# Fitting a minibinder to a Bacteroidota four-helix bundle

The site on this Bacteroidota four-helix bundle protein posed a problem of mixed chemistry. Aromatic and aliphatic side chains lay among polar and charged ones, along helices and an adjoining loop. A binder had to cover the oily surface while leaving the polar groups with partners or access to water.

Target sequence: MSVYSKNFKHQLIWQKSLELVQEIYALTRQLDITKQKNLITQLRNNVDALHSNIALSLIKIYSNSYNDIILQSLDLCDNLRAQILLLLKDQYITEIIANDKLEKINTIYQALYELLKEKNLPYAN

Starting binder sequence: MASLKTRRKRARLKRASEKSFEKLLEFRDRNPEDADSEEVTAAARELVKPISEPLKKMILAILE

Backbone model:
């Protein structure tokens, strides 16, 4: 895969992760802080970490640690998904809202997973 | 339901995000041979913080 194609994919993921930060902050502003402080804090910390790790992965694209940074980012997506599902299970958000956020998280997850596959399988030259 | 003021804030965020991405590319391309050094790794983590904080402030302004 060319450097241009890899840079473009990273730019798209970077933009999508920033949109997800906006979505999580908007969602958590609607939650009752007196009842959900821990989950609100976890959601915000995890999405901030995801956005920062995506930036770090671009910087470290030539590094032996690149794959580990991508794997950490996939784990943050898993945590965000679990936290959204917990809000749904406890009925703090609707299924429509939960599915919307899960779809956006999954889009980022799949894009990150494809970056990981391309690094480990340079089959396409 | 987005106001003109909100659309302008989002446009500013998008432009700031694009400029921030360019800064990340410039840092990476300056240090490609040192990608695994502890000094470059520490510098990378420190660069990410001042890139992310202004973007987050702009997000909070949009949500208000």
């Amino acid at each position: 895969m060319s450097v241009y194609s890899k840079n473009f994919k990273h730019q798209l993921i970077w933009q999508k992760s920033l949109e997800l930060v906006q979505e999580i902050y908007a969602l958590t502003r609607q939650l009752d802080i007196t009842k959900q402080k821990n989950l609100i804090t976890q959601l915000r910390n995890n999405v901030d970490a995801l956005h920062s790790n995506i930036a770090l992965s671009l910087i470290k694209i030539y590094s032996n640690s690149y794959n580990d940074i991508i794997l950490q980012s996939l784990d943050l997506c898993d945590n965000l998904r679990a936290q959204i599902l917990l809000l749904l299970k406890d009925q703090y958000i609707t299924e429509i809202i939960a599915n919307d956020k899960l779809e956006k998280i999954n889009t980022i997850y799949q894009a990150l997973y494809e970056l990981l596959k391309e690094k480990n399988l340079p089959y396409a030259n | 339901m987005a106001s003109l003021k909100t659309r302008r804030k989002r446009a500013r965020l998008k432009r700031a995000s694009e400029k921030s991405f360019e800064k990340l590319l410039e840092f990476r391309d300056r240090n490609p041979e040192d990608a695994d050094s502890e000094e470059v790794t520490a510098a990378a983590r420190e660069l990410v913080k001042p890139i992310s904080e202004p973007l987050k402030k702009m997000i909070l302004a949009i949500l208000e």

All structures were computer models, and every effect on binding was predicted from them rather than measured. The 64-residue binder met the target with two helices and their connecting loop. Each variant was compared with the parent sequence, meaning the best design up to that point, and every change was in the binder.

## Ser20Gly

Ser20Gly, in the first helix, was predicted to improve binding. Serine had only grazed target Trp14, and glycine did the same, so the contacts did not explain the gain. Gly20 entered the parent sequence.

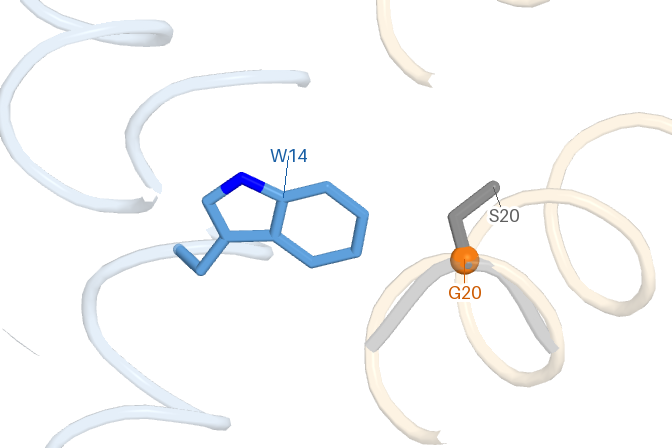
Ser20Gly beside target Trp14, with the old side chain in gray, the new in orange and target residues in blue. In every panel, a dashed line is a polar contact in that particular model; the text follows the consensus of the predictions, so the two can differ.

## Ile59His

With Ile59His, in the second helix, predicted affinity was much lower. Isoleucine had packed against target Leu18, Val21, Gln22 and Tyr25, whereas histidine kept only Leu18 and Gln22. A flat, polar ring probably suited this largely oily patch poorly, and the change was dropped.

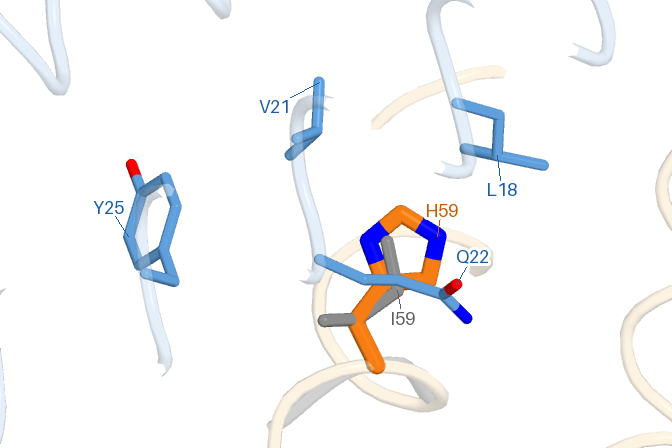
Ile59His with target Leu18, Val21, Gln22 and Tyr25.

## Ser17Met, Leu25Val and Ile59Leu

Together, Ser17Met, Leu25Val and Ile59Leu were predicted to impair binding greatly. Met17 gained packing against target Leu18, but the shorter Val25 loosened from target Leu58, and Leu59 lost target Val21 and Tyr25. No single change could be blamed, and none was kept.

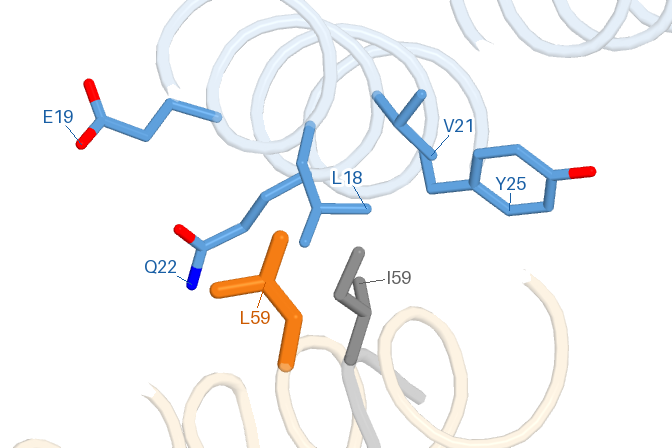
Ile59Leu with target Leu18, Glu19, Val21, Gln22 and Tyr25.

## Asp36Trp

The loop change Asp36Trp gave much lower predicted affinity and was discarded. Aspartate had hydrogen-bonded to target Ser63 and Asn64, including the Asn64 backbone. Tryptophan merely brushed target Lys60 and Ser63, suggesting that bulk could not replace a compact hydrogen-bond acceptor at this polar edge.

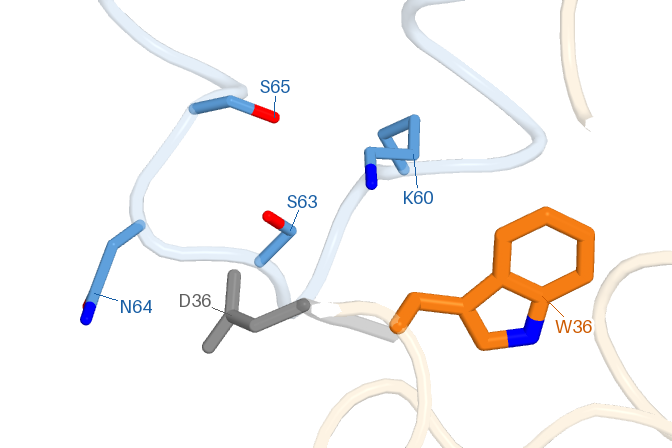
Asp36Trp with target Lys60, Ser63, Asn64 and Ser65.

## Ser17Asn, Glu18Met and Ile59Phe

Predicted affinity fell steeply with Ser17Asn, Glu18Met and Ile59Phe, which were all left behind. Asn17 barely reached target Trp14, while Met18 packed against target Gln11, Trp14 and Gln15. Phe59 lost target Leu18 and Val21 and made a backbone hydrogen bond to target Arg29. The whole binder shifted, pulling its Leu24 off target Trp14, so the new contacts came at the expense of established ones.

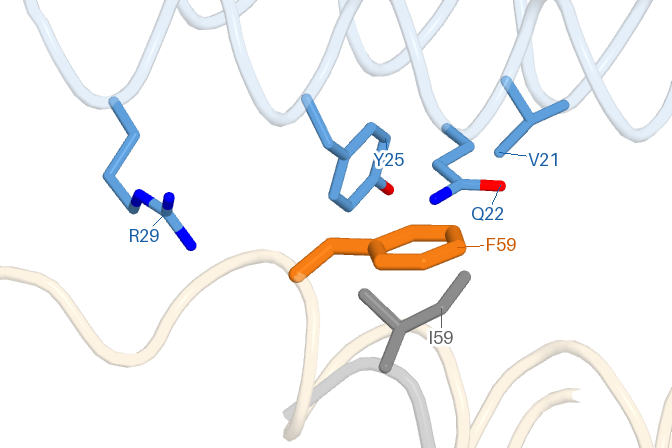
Ile59Phe with target Val21, Gln22, Tyr25 and Arg29, the old binder laid onto the new pose.

## Leu13Phe, Arg28His and Lys56Ile

Leu13Phe, Arg28His and Lys56Ile were predicted to impair binding severely and were not adopted. In the parent sequence, Leu13 had packed against target Leu18, Arg28 had hydrogen-bonded to target Asn7, and Lys56 had formed a salt bridge with target Asp48. The variant could not be placed reliably on the target, leaving its contacts unknown.

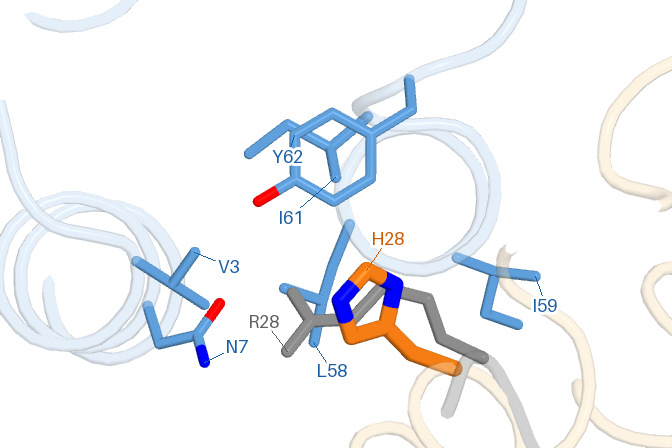
Arg28His with target Val3, Asn7, Leu58, Ile59, Ile61 and Tyr62.

## Arg28Asn

Arg28Asn, in the first helix, made predicted affinity much lower. Arginine had bonded to target Asn7 while lying against target Leu58, Ile59, Ile61 and Tyr62. Asparagine lost the bond and most of the packing, probably because it was too short. Arg28 stayed.

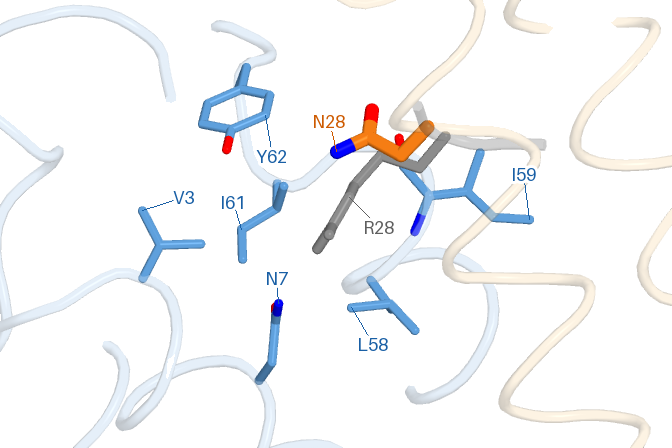
Arg28Asn with target Val3, Asn7, Leu58, Ile59, Ile61 and Tyr62.

## Pro32Lys

Predicted affinity was higher with Pro32Lys, in the loop. Proline had packed against target Tyr62 and Tyr123, and lysine retained only Tyr62. The contacts offered no explanation, although removing proline's rigid ring may have let the loop settle better. Lys32 joined the parent sequence.

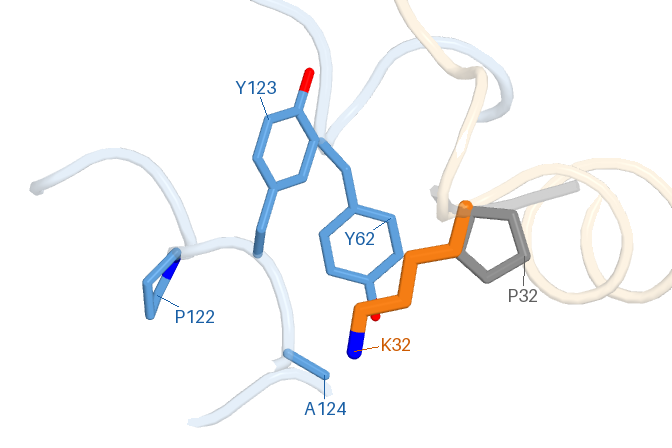
Pro32Lys with target Tyr62, Pro122, Tyr123 and Ala124.

## Phe21Arg, Lys32Gln and Asp36Arg

The combination of Phe21Arg, Lys32Gln and Asp36Arg was predicted to impair binding greatly and was set aside. Arg21 bonded to the backbone of target Asn7 but gave up phenylalanine's packing against target His10 and Leu58. Gln32 still met target Tyr62, while Arg36 lost aspartate's hydrogen bonds to the target loop. Either arginine could plausibly have been costly.

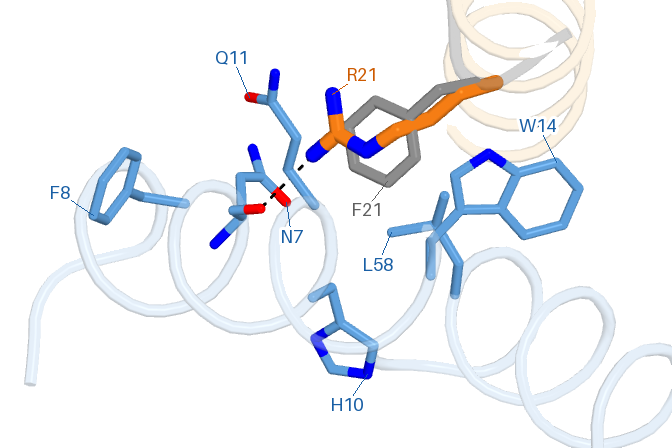
Phe21Arg with target Asn7, Phe8, His10, Gln11, Trp14 and Leu58.

## Ala35Ile

Ala35Ile left predicted affinity about the same. This loop position kept its backbone hydrogen bond to target Lys60, and the larger side chain gained packing against target Ile59 and Lys60 while losing Tyr62. There was apparently room for bulk but little reward, and the parent sequence kept alanine.

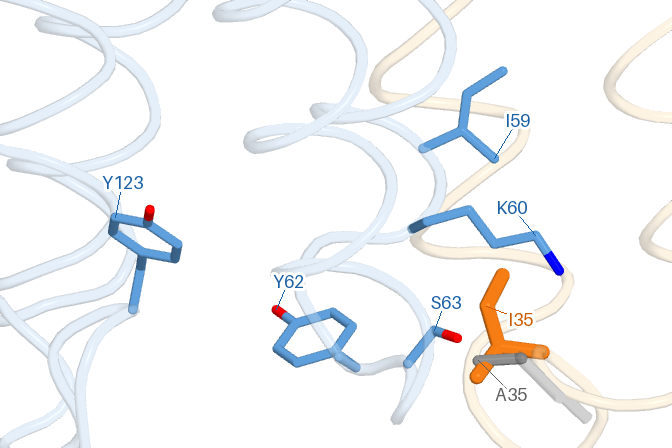
Ala35Ile with target Ile59, Lys60, Tyr62, Ser63 and Tyr123.

## Ala44Leu

For Ala44Leu, in the second helix, predicted affinity was far lower. Leucine added target Leu56 to alanine's contact with target Ile59. However, binder Ala35 came away from target Tyr62 and Ser63, and binder Asp36 lost its bond to the target Asn64 backbone. The extra bulk may have levered the loop away, and Ala44 was retained.

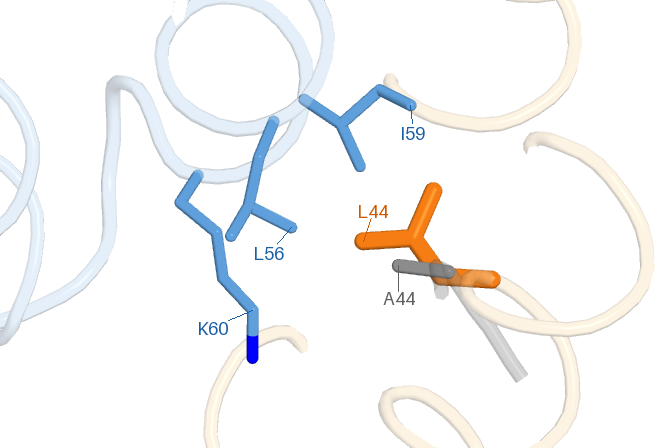
Ala44Leu with target Leu56, Ile59 and Lys60.

## Ile62Val

Ile62Val was predicted to impair binding and was not kept. Isoleucine, in the second helix, had made no consistent target contact, and valine only skimmed target Gln22. The interface did not account for the loss, which might have arisen within the binder's own fold.

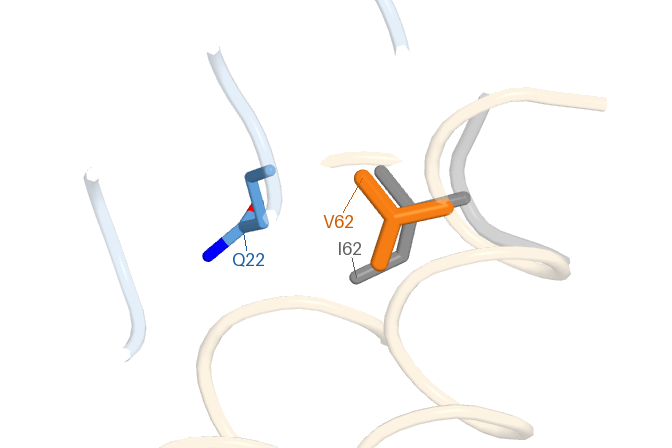
Ile62Val with target Gln22.

## Leu13Asn, Ile51Leu and Ile59Phe

A large drop in predicted affinity followed Leu13Asn, Ile51Leu and Ile59Phe, so none went forward. Asn13 gave up packing against target Leu18, Leu51 loosened from target Trp14, and Phe59 lost target Val21. Nonpolar coverage thinned in several places at once, a likely cost that could not be assigned to one change.

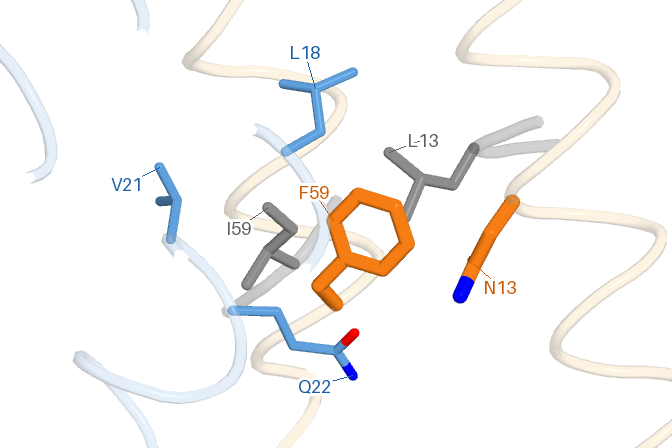
Ile59Phe and Leu13Asn with target Leu18, Val21 and Gln22.

## Arg28Gln, Ala35Ile and Ile59Val

With Arg28Gln, Ala35Ile and Ile59Val, predicted affinity was essentially unchanged, and the parent sequence stood. Gln28 preserved the hydrogen bond to target Asn7 and added one to the target Leu58 backbone, suggesting that reach mattered more than charge. Ile35 packed against the target loop. Val59 lost target Val21, as the other replacements there had, so that loss alone could not explain their outcomes. Valine's isoleucine-like branching near the backbone may have helped.

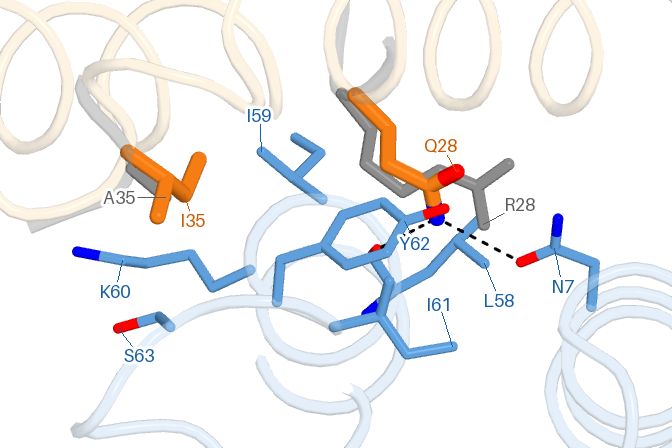
Arg28Gln and Ala35Ile with target Asn7, Leu58, Ile59, Lys60, Ile61, Tyr62 and Ser63.

## Arg28Pro

Arg28Pro was predicted to impair binding sharply and was dropped. Proline still packed against target Ile59, Ile61 and Tyr62, but it could not hydrogen-bond to target Asn7. That loss, perhaps compounded by proline's tendency to disrupt helices, was a likely cause.

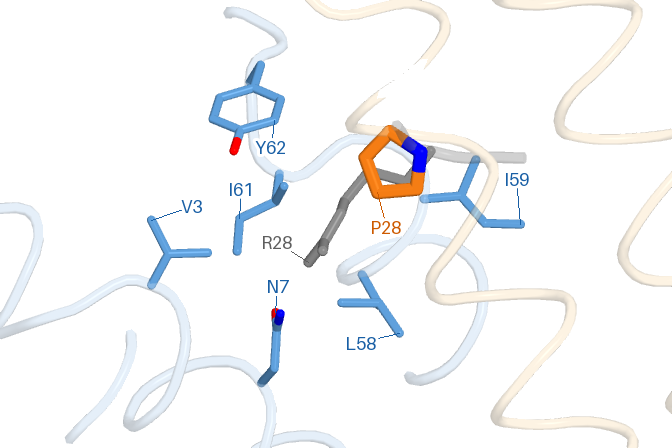
Arg28Pro with target Val3, Asn7, Leu58, Ile59, Ile61 and Tyr62.

## Ala35Ile, Ser52Gly and Lys56Arg

Ala35Ile, Ser52Gly and Lys56Arg together gave higher predicted affinity, and all entered the parent sequence. Ile35 added packing against target Ile59 and Lys60, while Gly52, like the serine before it, hardly met the target. Arg56 kept lysine's salt bridge to target Asp48 and packing against Tyr25, then added packing against target Val21 and hydrogen bonds to target His51 and Ser52. Arginine's broad guanidinium group can serve several partners at once, but its contribution was never isolated.

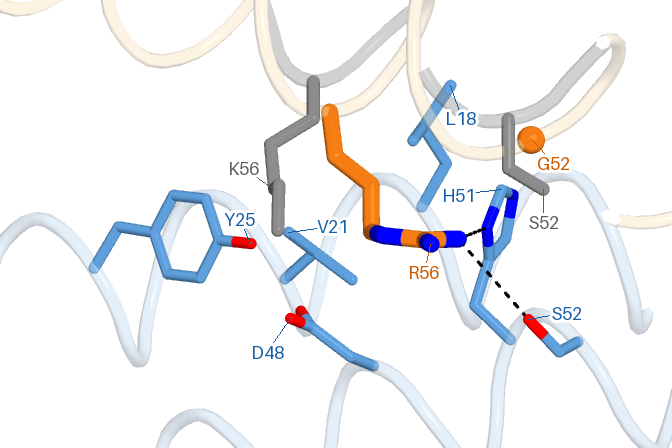
Lys56Arg and Ser52Gly with target Leu18, Val21, Tyr25, Asp48, His51 and Ser52.

## Met1Val, Arg12Lys and Glu22Gln

Met1Val, Arg12Lys and Glu22Gln had no appreciable effect on predicted affinity and were not carried forward. None of these positions, at the N terminus and in the first helix, touched the target consistently before or after. Binder Asp36 lost a hydrogen bond to target Asn64 without evident cost.

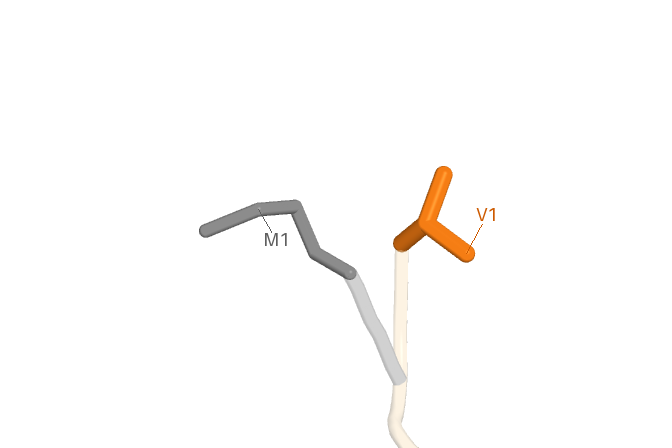
Met1Val, with no target residue close enough to be drawn.

## Leu24Arg

Predicted affinity was much lower for Leu24Arg, in the first helix. Leucine had nestled among target Trp14, Ala55, Leu58 and Ile59, and the variant yielded no trustworthy binding pose. Burying a charge among these nonpolar groups was probably too costly, and Leu24 remained.

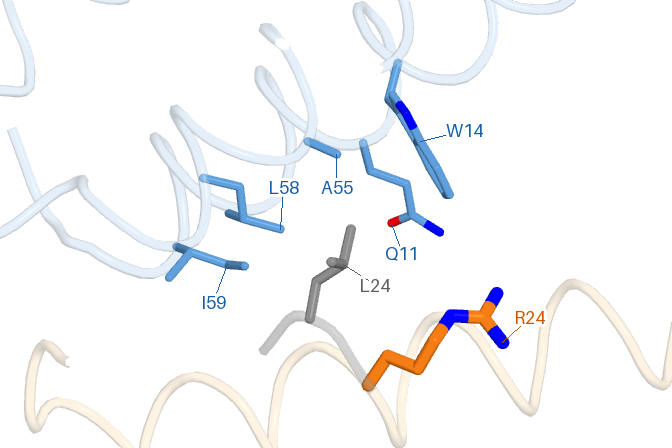
Leu24Arg with target Gln11, Trp14, Ala55, Leu58 and Ile59, the variant laid onto the earlier design's pose.

## Arg12Lys, Arg45Glu and Leu60Glu

Predicted affinity held roughly steady with Arg12Lys, Arg45Glu and Leu60Glu, which were not adopted. Lys12 stayed clear of the target, and Glu45 packed against target Leu56 as arginine had. Glu60 preserved leucine's contact with target Tyr25 and added a salt bridge to target Arg44. That bridge may only have repaid the cost of shedding water, or been offset by another change.

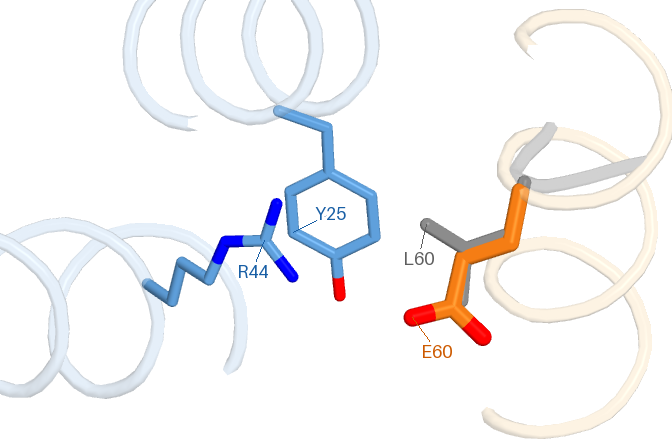
Leu60Glu with target Tyr25 and Arg44.

## The resulting design

The best design carried Ser20Gly, Pro32Lys, Ala35Ile, Ser52Gly and Lys56Arg. Its interface was modelled with confidence, and its predicted affinity was much higher than that of the starting binder.

Final binder sequence: MASLKTRRKRARLKRASEKGFEKLLEFRDRNKEDIDSEEVTAAARELVKPIGEPLRKMILAILE

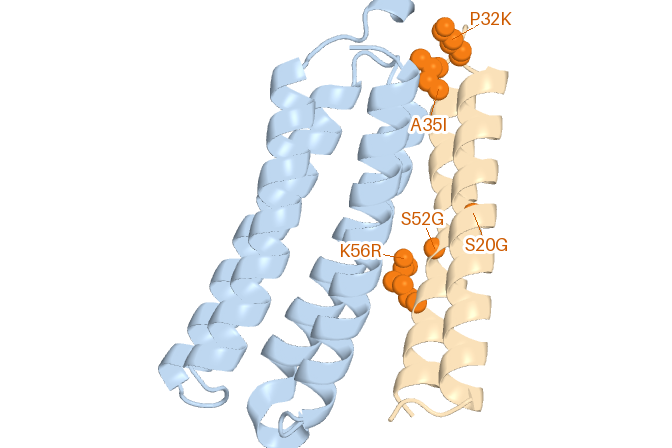
The final complex, with the target pale blue, the binder pale orange and side chains that differ from the start as orange spheres.

## What this target wants from a binder

The predictions favored a closely fitted nonpolar center. Binder Phe21 and Leu24 covered target Trp14 and Leu58, with binder Ile51 and Leu55 also meeting Trp14. Binder position 59, facing target Leu18, appeared to need isoleucine or possibly valine, and position 44 favored alanine over the bulkier leucine.

Around that center, the predictions favored polar side chains that reached specific partners. Binder position 28 suited arginine, or possibly glutamine, bonding to target Asn7, and position 36 suited aspartate facing target Ser63 and Asn64. Position 56 suited a long positive side chain beside target Asp48, with arginine present in the best design. Glycine at binder position 20 and lysine at 32 were also favored, for reasons the contacts left open.

The choices to avoid, by these predictions, were charge at binder position 24, rings at 59, bulk at 36 or 44, asparagine or proline at 28, and trimming Ile62 to valine. Added contacts alone did not ensure higher predicted affinity, especially when established ones were displaced.